Scientist: The starting design is an 89-residue minibinder against a fibronectin type-III domain of Drosophila Sevenless.

Target: AGGKPHSLKALLGAQAAKISWKEPERNPYQSADAARSWSYELEVLDVASQSAFSIRNIRGPIFGLQRLQPDNLYQLRVRAINVDGEPGEWTEPLAARTWPL

Starting design: MKIKIDIAEFIADEKKKTATLRLDIYDEDDNYVKTIFRTMQLESFDFEQLEEDFYYENAEEENEQAMKLFDEIEKVVREVLEELFAEAN

Structure prediction before any mutation:
């Protein structure tokens, strides 16, 4: 449905990741200002421990992660939050493994 | 265990060359837990552009200051996450 980010990508190191995505496709009836007011939530799941955290109110379509465990599998997903605080659909999870040291 | 961190405010102080992040912490059920403030030292930053950088209003790939600002923010967020996970143990 509308409001779902796409092209979720991760540039991985051993203990870091730069996560990027593209904003949702604009509905032709949306104003450009409304689209530029979206914020994002990034969820990071450590598959081995099943611990997760999310960062909300990310303004740009990029976020960096540091101090990750090396040689470790994570699942990442992102969703947009509209100006009324309503979340859109999550991206499909992206599996990402950090490099060994 | 899941921790949610909202980057709720960005408060710049050009005289001190600092910016303070307000981080609101929620649990997995969206219950408010607490608010944490952290101050970043941004001595080398151009404060005239700082708010635009934070809100990603200059979303060009060549905006080096915006990327440096996001690196500083992620360091703070990661430090807070480490503290929160340590408190949970």
């Amino acid at each position: 449905a509308g409001g779902k980010p796409h092209s979720l990508k991760a540039l991985l190191g051993a203990q870091a990741a730069k996560i990027s995505w593209k904003e949702p496709e604009r509905n032709p009836y949306q104003s450009a200002d409304a689209a530029r007011s979206w914020s994002y939530e990034l969820e990071v799941l450590d598959v081995a421990s099943q611990s997760a955290f999310s960062i909300r109110n990310i303004r740009g379509p990029i976020f960096g992660l540091q101090r990750l465990q090396p040689d470790n599998l994570y699942q990442l997903r992102v969703r947009a939050i509209n100006v009324d605080g309503e979340p859109g659909e999550w991206t499909e999870p992206l599996a990402a493994r950090t490099w060994p040291l | 265990m899941k921790i949610k961190i909202d980057i709720a405010e960005f408060i710049a102080d050009e005289k001190k060359k600092t910016a303070t992040l307000r981080l609101d912490i929620y649990d997995e059920d969206d219950n408010y837990v607490k608010t944490i403030f952290r101050t970043m030292q941004l001595e080398s930053f151009d404060f005239e552009q700082l708010e635009e950088d934070f809100y990603y209003e200059n979303a060009e790939e060549e905006n080096e200051q915006a990327m440096k600002l996001f690196d500083e923010i992620e360091k703070v967020v990661r430090e807070v996450l480490e503290e929160l996970f340590a408190e949970a143990n």

How does it sit?

Colleague: Its first strand pairs with the target's backbone at A52, S54 and R56. Its second helix covers target F53, I55 and F63, with acidic side chains reaching target K18 and R67. Every structure and effect on binding here comes from computation, not experiment.

Scientist: What about R78N, in that helix? The arginine lies against target Q66 and R67 and hydrogen-bonds to their backbone.

Colleague: It is predicted to be strongly beneficial and becomes the running best. Asparagine bonds to the backbone of target G64 and Q66 and touches L65, while binder E74 gains a bond to target G64. The shorter side chain may seat the helix better.

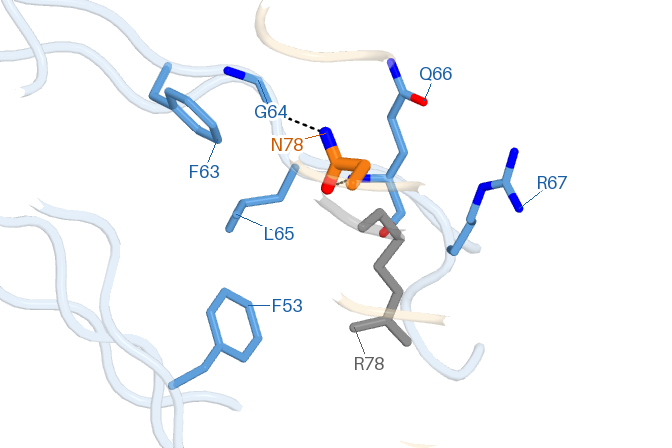
R78N beside target G64 to R67, with the old side chain gray, the new orange and target residues blue. Dashes in these pictures mark polar contacts in a single prediction; the text goes by what most predictions agree on, which may be fewer bonds.

Scientist: And D30E, where a loop aspartate forms a salt bridge with target R56?

Colleague: The prediction is neutral, so D30 stays. Glutamate makes the same bridge, suggesting either length serves.

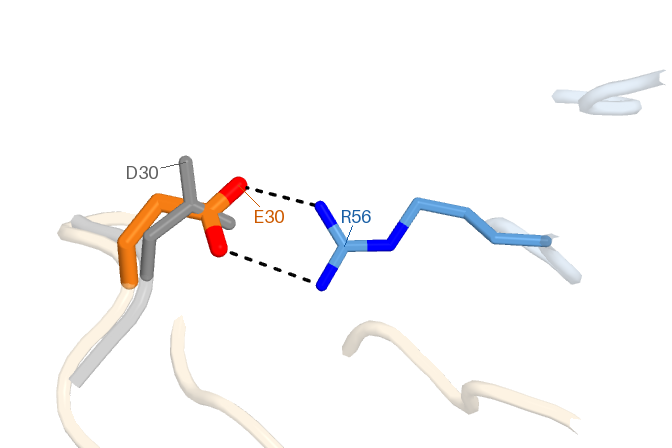
D30E beside target R56.

Scientist: Binder V77, in the second helix, rests on target I55 and F63. What does V77I do?

Colleague: It is predicted to be neutral and is set aside. Isoleucine meets the same hydrophobic partners.

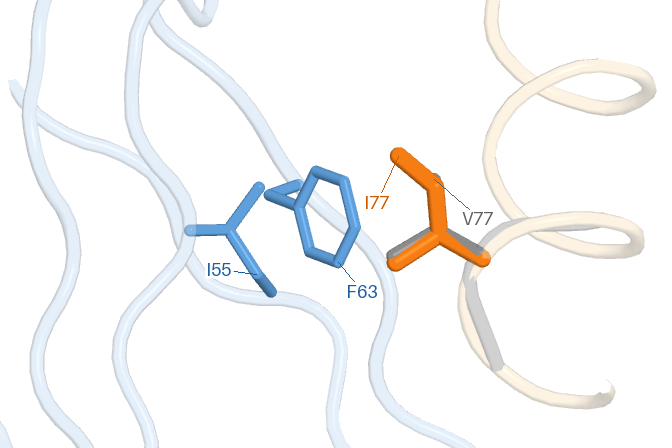
V77I with target I55 and F63.

Scientist: How does N78Q fare, lengthening the amide that bonds to target G64 and Q66?

Colleague: It is predicted to be deleterious, so N78 remains. Glutamine touches target Q66 but loses the backbone bonds. Asparagine's reach apparently fits better than either longer side chain.

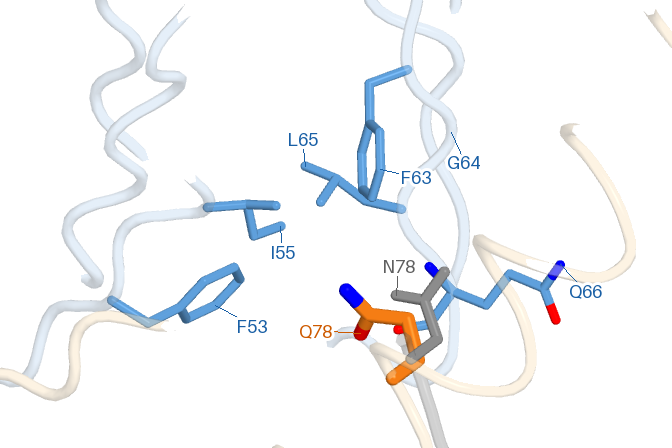
N78Q near target G64, L65 and Q66.

Scientist: This step pairs D6W with F85L. In the running best, first-strand D6 bridges to target R56, and second-helix F85 meets target F53.

Colleague: Together they are predicted to be strongly deleterious, and both are dropped. No reliable bound arrangement emerges. Crowding on the strand or lost aromatic contact could contribute, but neither change is isolated.

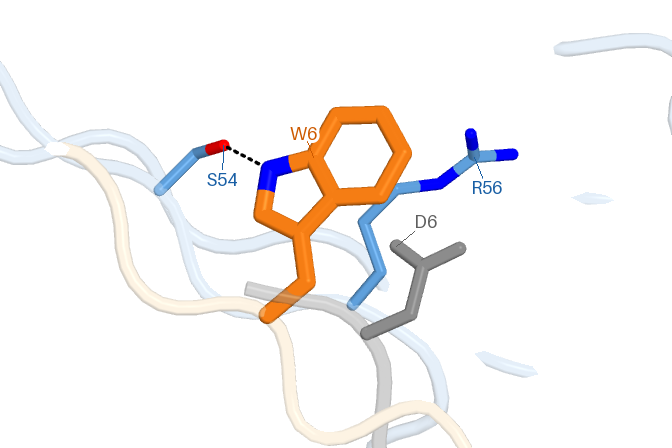
D6W near target S54 and R56.

Scientist: What about E74Q? This second-helix glutamate pairs with target K18, touches F63 and bonds to G64's backbone.

Colleague: The change is predicted to be deleterious and is not kept. Glutamine retains the backbone bond, but target K18 loses its salt bridges to both binder E74 and D71. Leaving that lysine unpaired may be the cost.

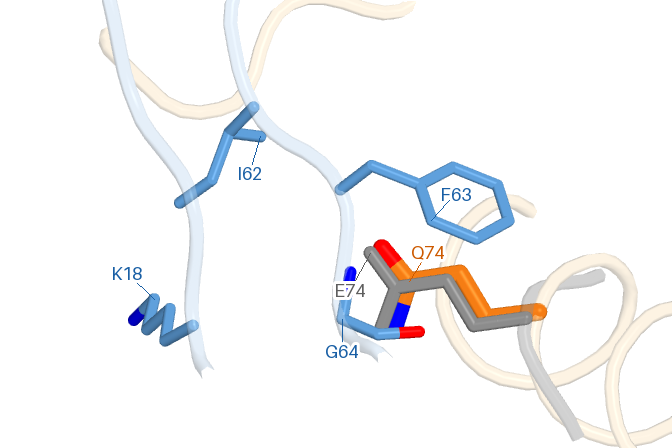
E74Q with target K18, F63 and G64.

Scientist: Along that helix, L81 sits against target F53 and I55. What happens with L81R?

Colleague: A strongly deleterious effect is predicted, so leucine stays. The binder cannot be placed with confidence, plausibly because burying a charge against hydrophobic side chains is costly.

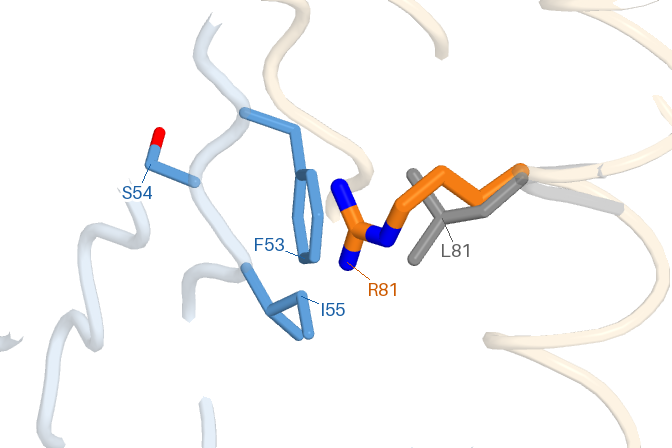
L81R laid onto the earlier design's pose, beside target F53, S54 and I55.

Scientist: And E74T, replacing the glutamate that contacts target K18, F63 and G64?

Colleague: It is predicted to be deleterious, and E74 remains. Threonine still touches target F63 and G64, but the backbone bond goes, as do K18's bridges to binder positions 74 and 71. Those polar losses probably matter.

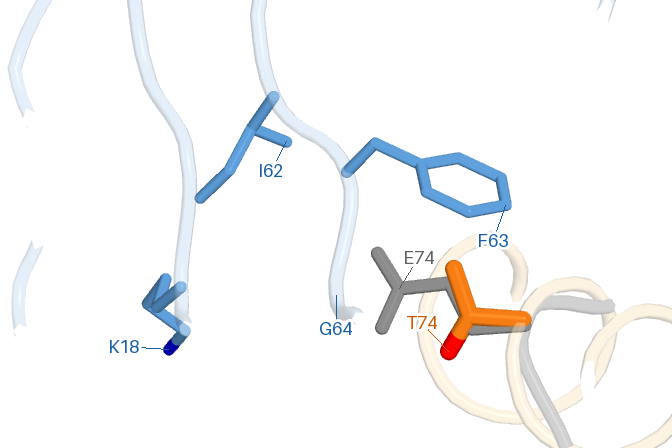
E74T with target K18, F63 and G64.

Scientist: What does D6E do to the strand aspartate paired with target R56?

Colleague: Its predicted effect is neutral, leaving the running best unchanged. Glutamate touches the arginine without a salt bridge, hinting that this bridge is dispensable.

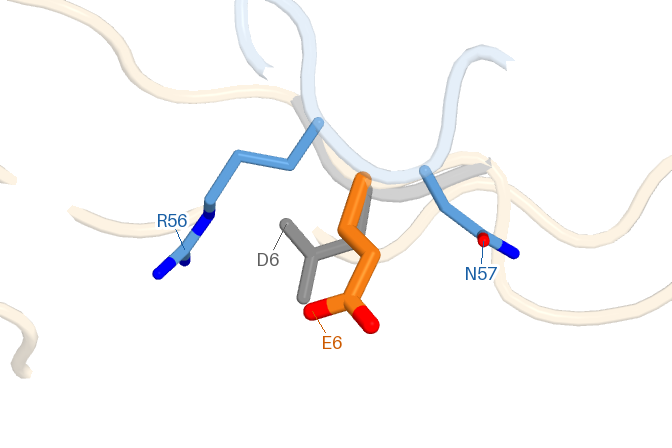
D6E beside target R56 and N57.

Scientist: Now K4I with D6K. Both strand residues touch target R56, K4 with like charge and D6 with opposite charge.

Colleague: The pair is predicted to be beneficial, and both enter the running best. Each new side chain lies against target R56. Isoleucine may relieve repulsion while covering the arginine's hydrocarbon stem, though this step alone cannot divide the credit.

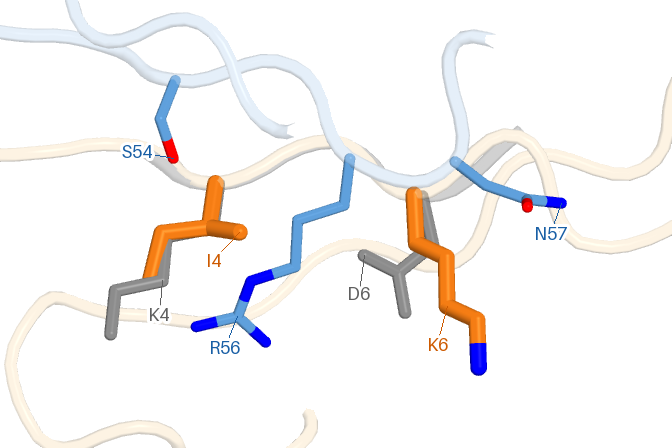
K4I and D6K near target S54, R56 and N57.

Scientist: How about K6H with F70M? Binder K6 contacts target R56, while second-helix F70 only grazes target G60 and I62.

Colleague: They are predicted to be neutral together, and neither is kept. Histidine reaches target R56 and N57, while methionine just brushes I62. The added strand contacts bring no evident net gain.

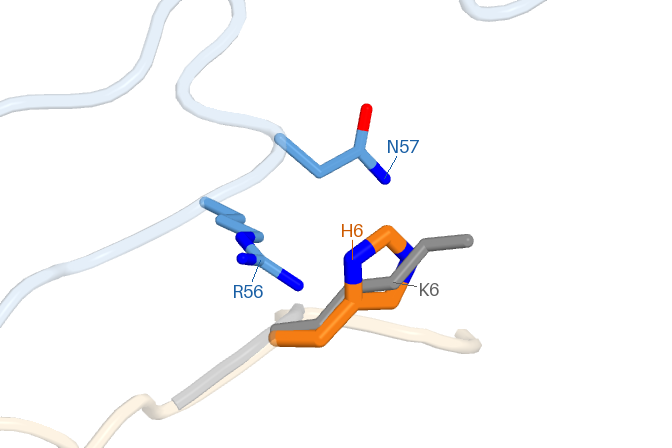
K6H beside target R56 and N57.

Scientist: Second-helix E79 hardly reaches target R67. What of E79D?

Colleague: Neutral is the prediction, so E79 stays. Aspartate forms a salt bridge with target R67, but binder L81 loses contact with target I55, possibly offsetting it.

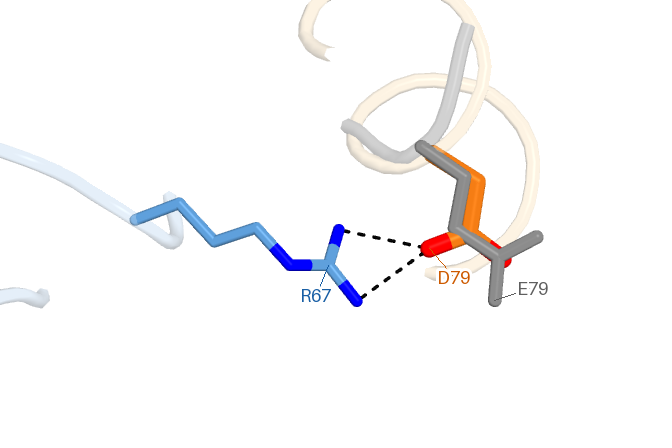
E79D beside target R67.

Scientist: And F70W, at the phenylalanine skimming target G60 and I62?

Colleague: It is predicted to be beneficial and joins the running best. Tryptophan settles against target I58, R59 and F63. Its larger ring probably fills space that phenylalanine and methionine leave open.

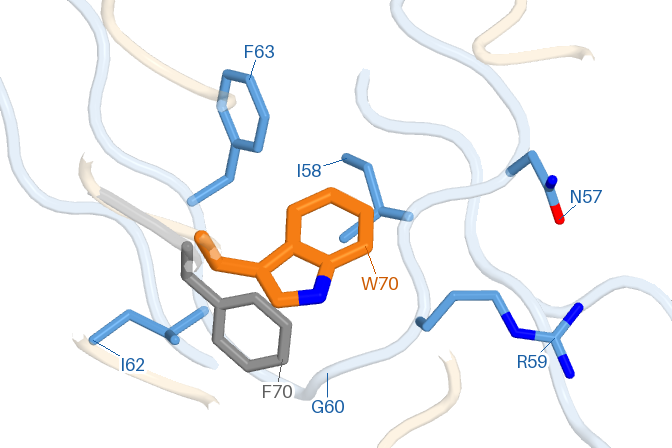
F70W among target I58, R59, I62 and F63.

Scientist: K6D restores the original aspartate where lysine touches target R56. What follows?

Colleague: The reversal is predicted to be neutral, so K6 stays. Aspartate touches the arginine without bridging to it. This points to K4I as the likelier source of the earlier paired gain.

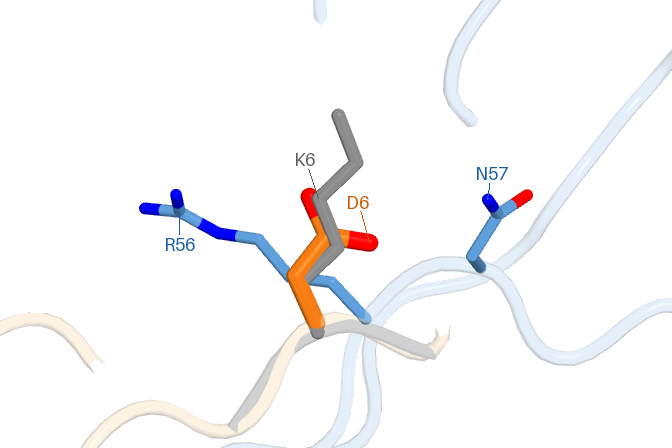
K6D beside target R56 and N57.

Scientist: What about D71W, replacing a second-helix salt bridge partner of target K18?

Colleague: It is predicted to be neutral and is not adopted. Tryptophan merely grazes target Q66. Binder E74 still pairs with the lysine, which may cover the loss.

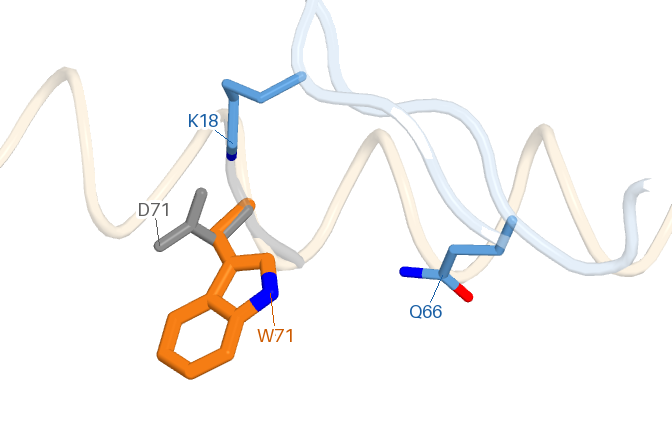
D71W near target K18 and Q66.

Scientist: How does E74Q fare in this running best? The glutamate still engages target K18, F63 and G64.

Colleague: Here it is predicted to be neutral, and E74 stays. Glutamine keeps its contacts with target F63 and G64, and this time binder D71 holds its bridge. Either acid may be enough for target K18.

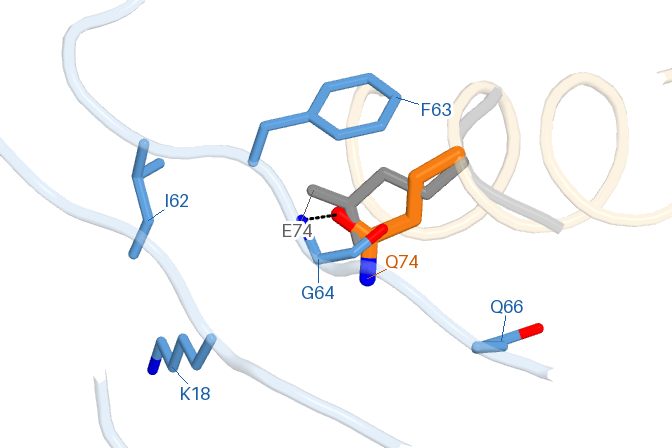
E74Q with target K18, F63, G64 and Q66.

Scientist: Consider F37Y with F54Y. Third-strand F37 has no consistent target contact, and first-helix F54 brushes target R59.

Colleague: The combination is predicted to be neutral, and neither carries forward. Binder Y37 still lacks a steady partner, while Y54 rests more fully on target R59, to no apparent advantage.

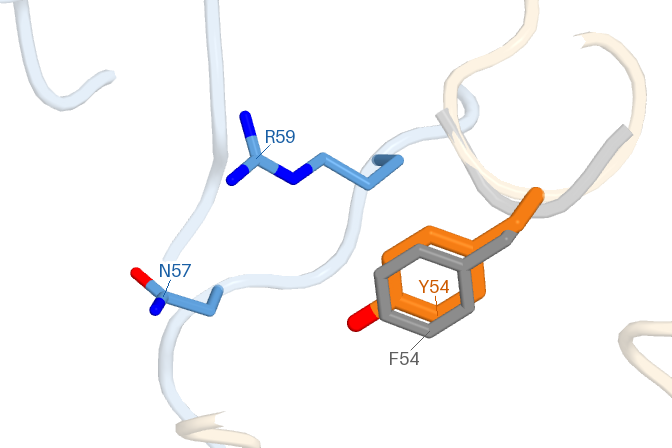
F54Y near target N57 and R59.

Scientist: And F54E, at that same light contact with target R59?

Colleague: That is predicted to be deleterious, so F54 remains. Glutamate finds no steady partner despite the arginine's opposite charge, and binder Y56 loses contact with target G60. An aromatic ring may help position this region.

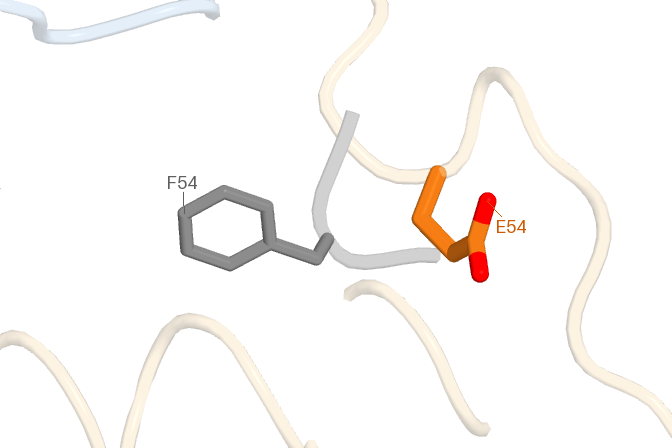
F54E, with the old binder laid onto the new pose.

Scientist: Which design ranks highest overall?

Colleague: The one carrying K4I, D6K, F70W and R78N, a set predicted to be strongly beneficial relative to the start, with a confidently modelled interface.

Final design: MKIIIKIAEFIADEKKKTATLRLDIYDEDDNYVKTIFRTMQLESFDFEQLEEDFYYENAEEENEQAMKLWDEIEKVVNEVLEELFAEAN

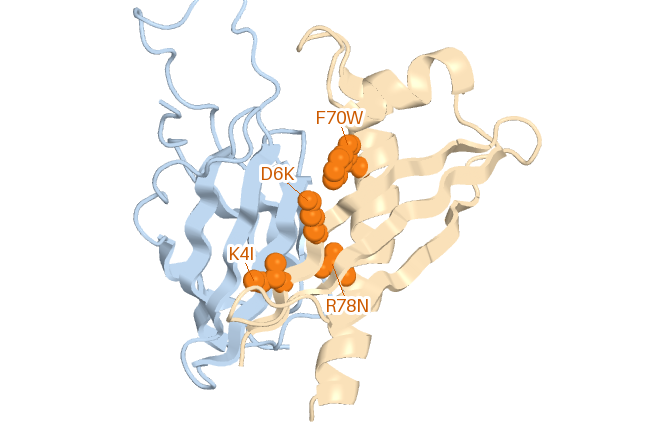
The final complex, with the target pale blue, the binder pale orange and side chains differing from the start as orange spheres.

Scientist: So what does this target want from a binder?

Colleague: The predictions favor a strand paired along target A52 to R56, probably with a hydrophobic residue rather than lysine at binder position 4. Position 6 tolerates either charge.

On the second helix, they favor a large aromatic at 70 and hydrophobic side chains at 77 and 81, over target F53, I55, I58 and F63. Binder 78 does best as asparagine, bonding to the target's backbone. Binder 74 suits a side chain that can bond to target G64, with an acid at binder 71 or 74 to pair with target K18.

They disfavor arginine at binder 81, glutamate at 54, threonine at 74, longer side chains at 78, and D6W combined with F85L. An added contact or salt bridge does not by itself mean better predicted binding.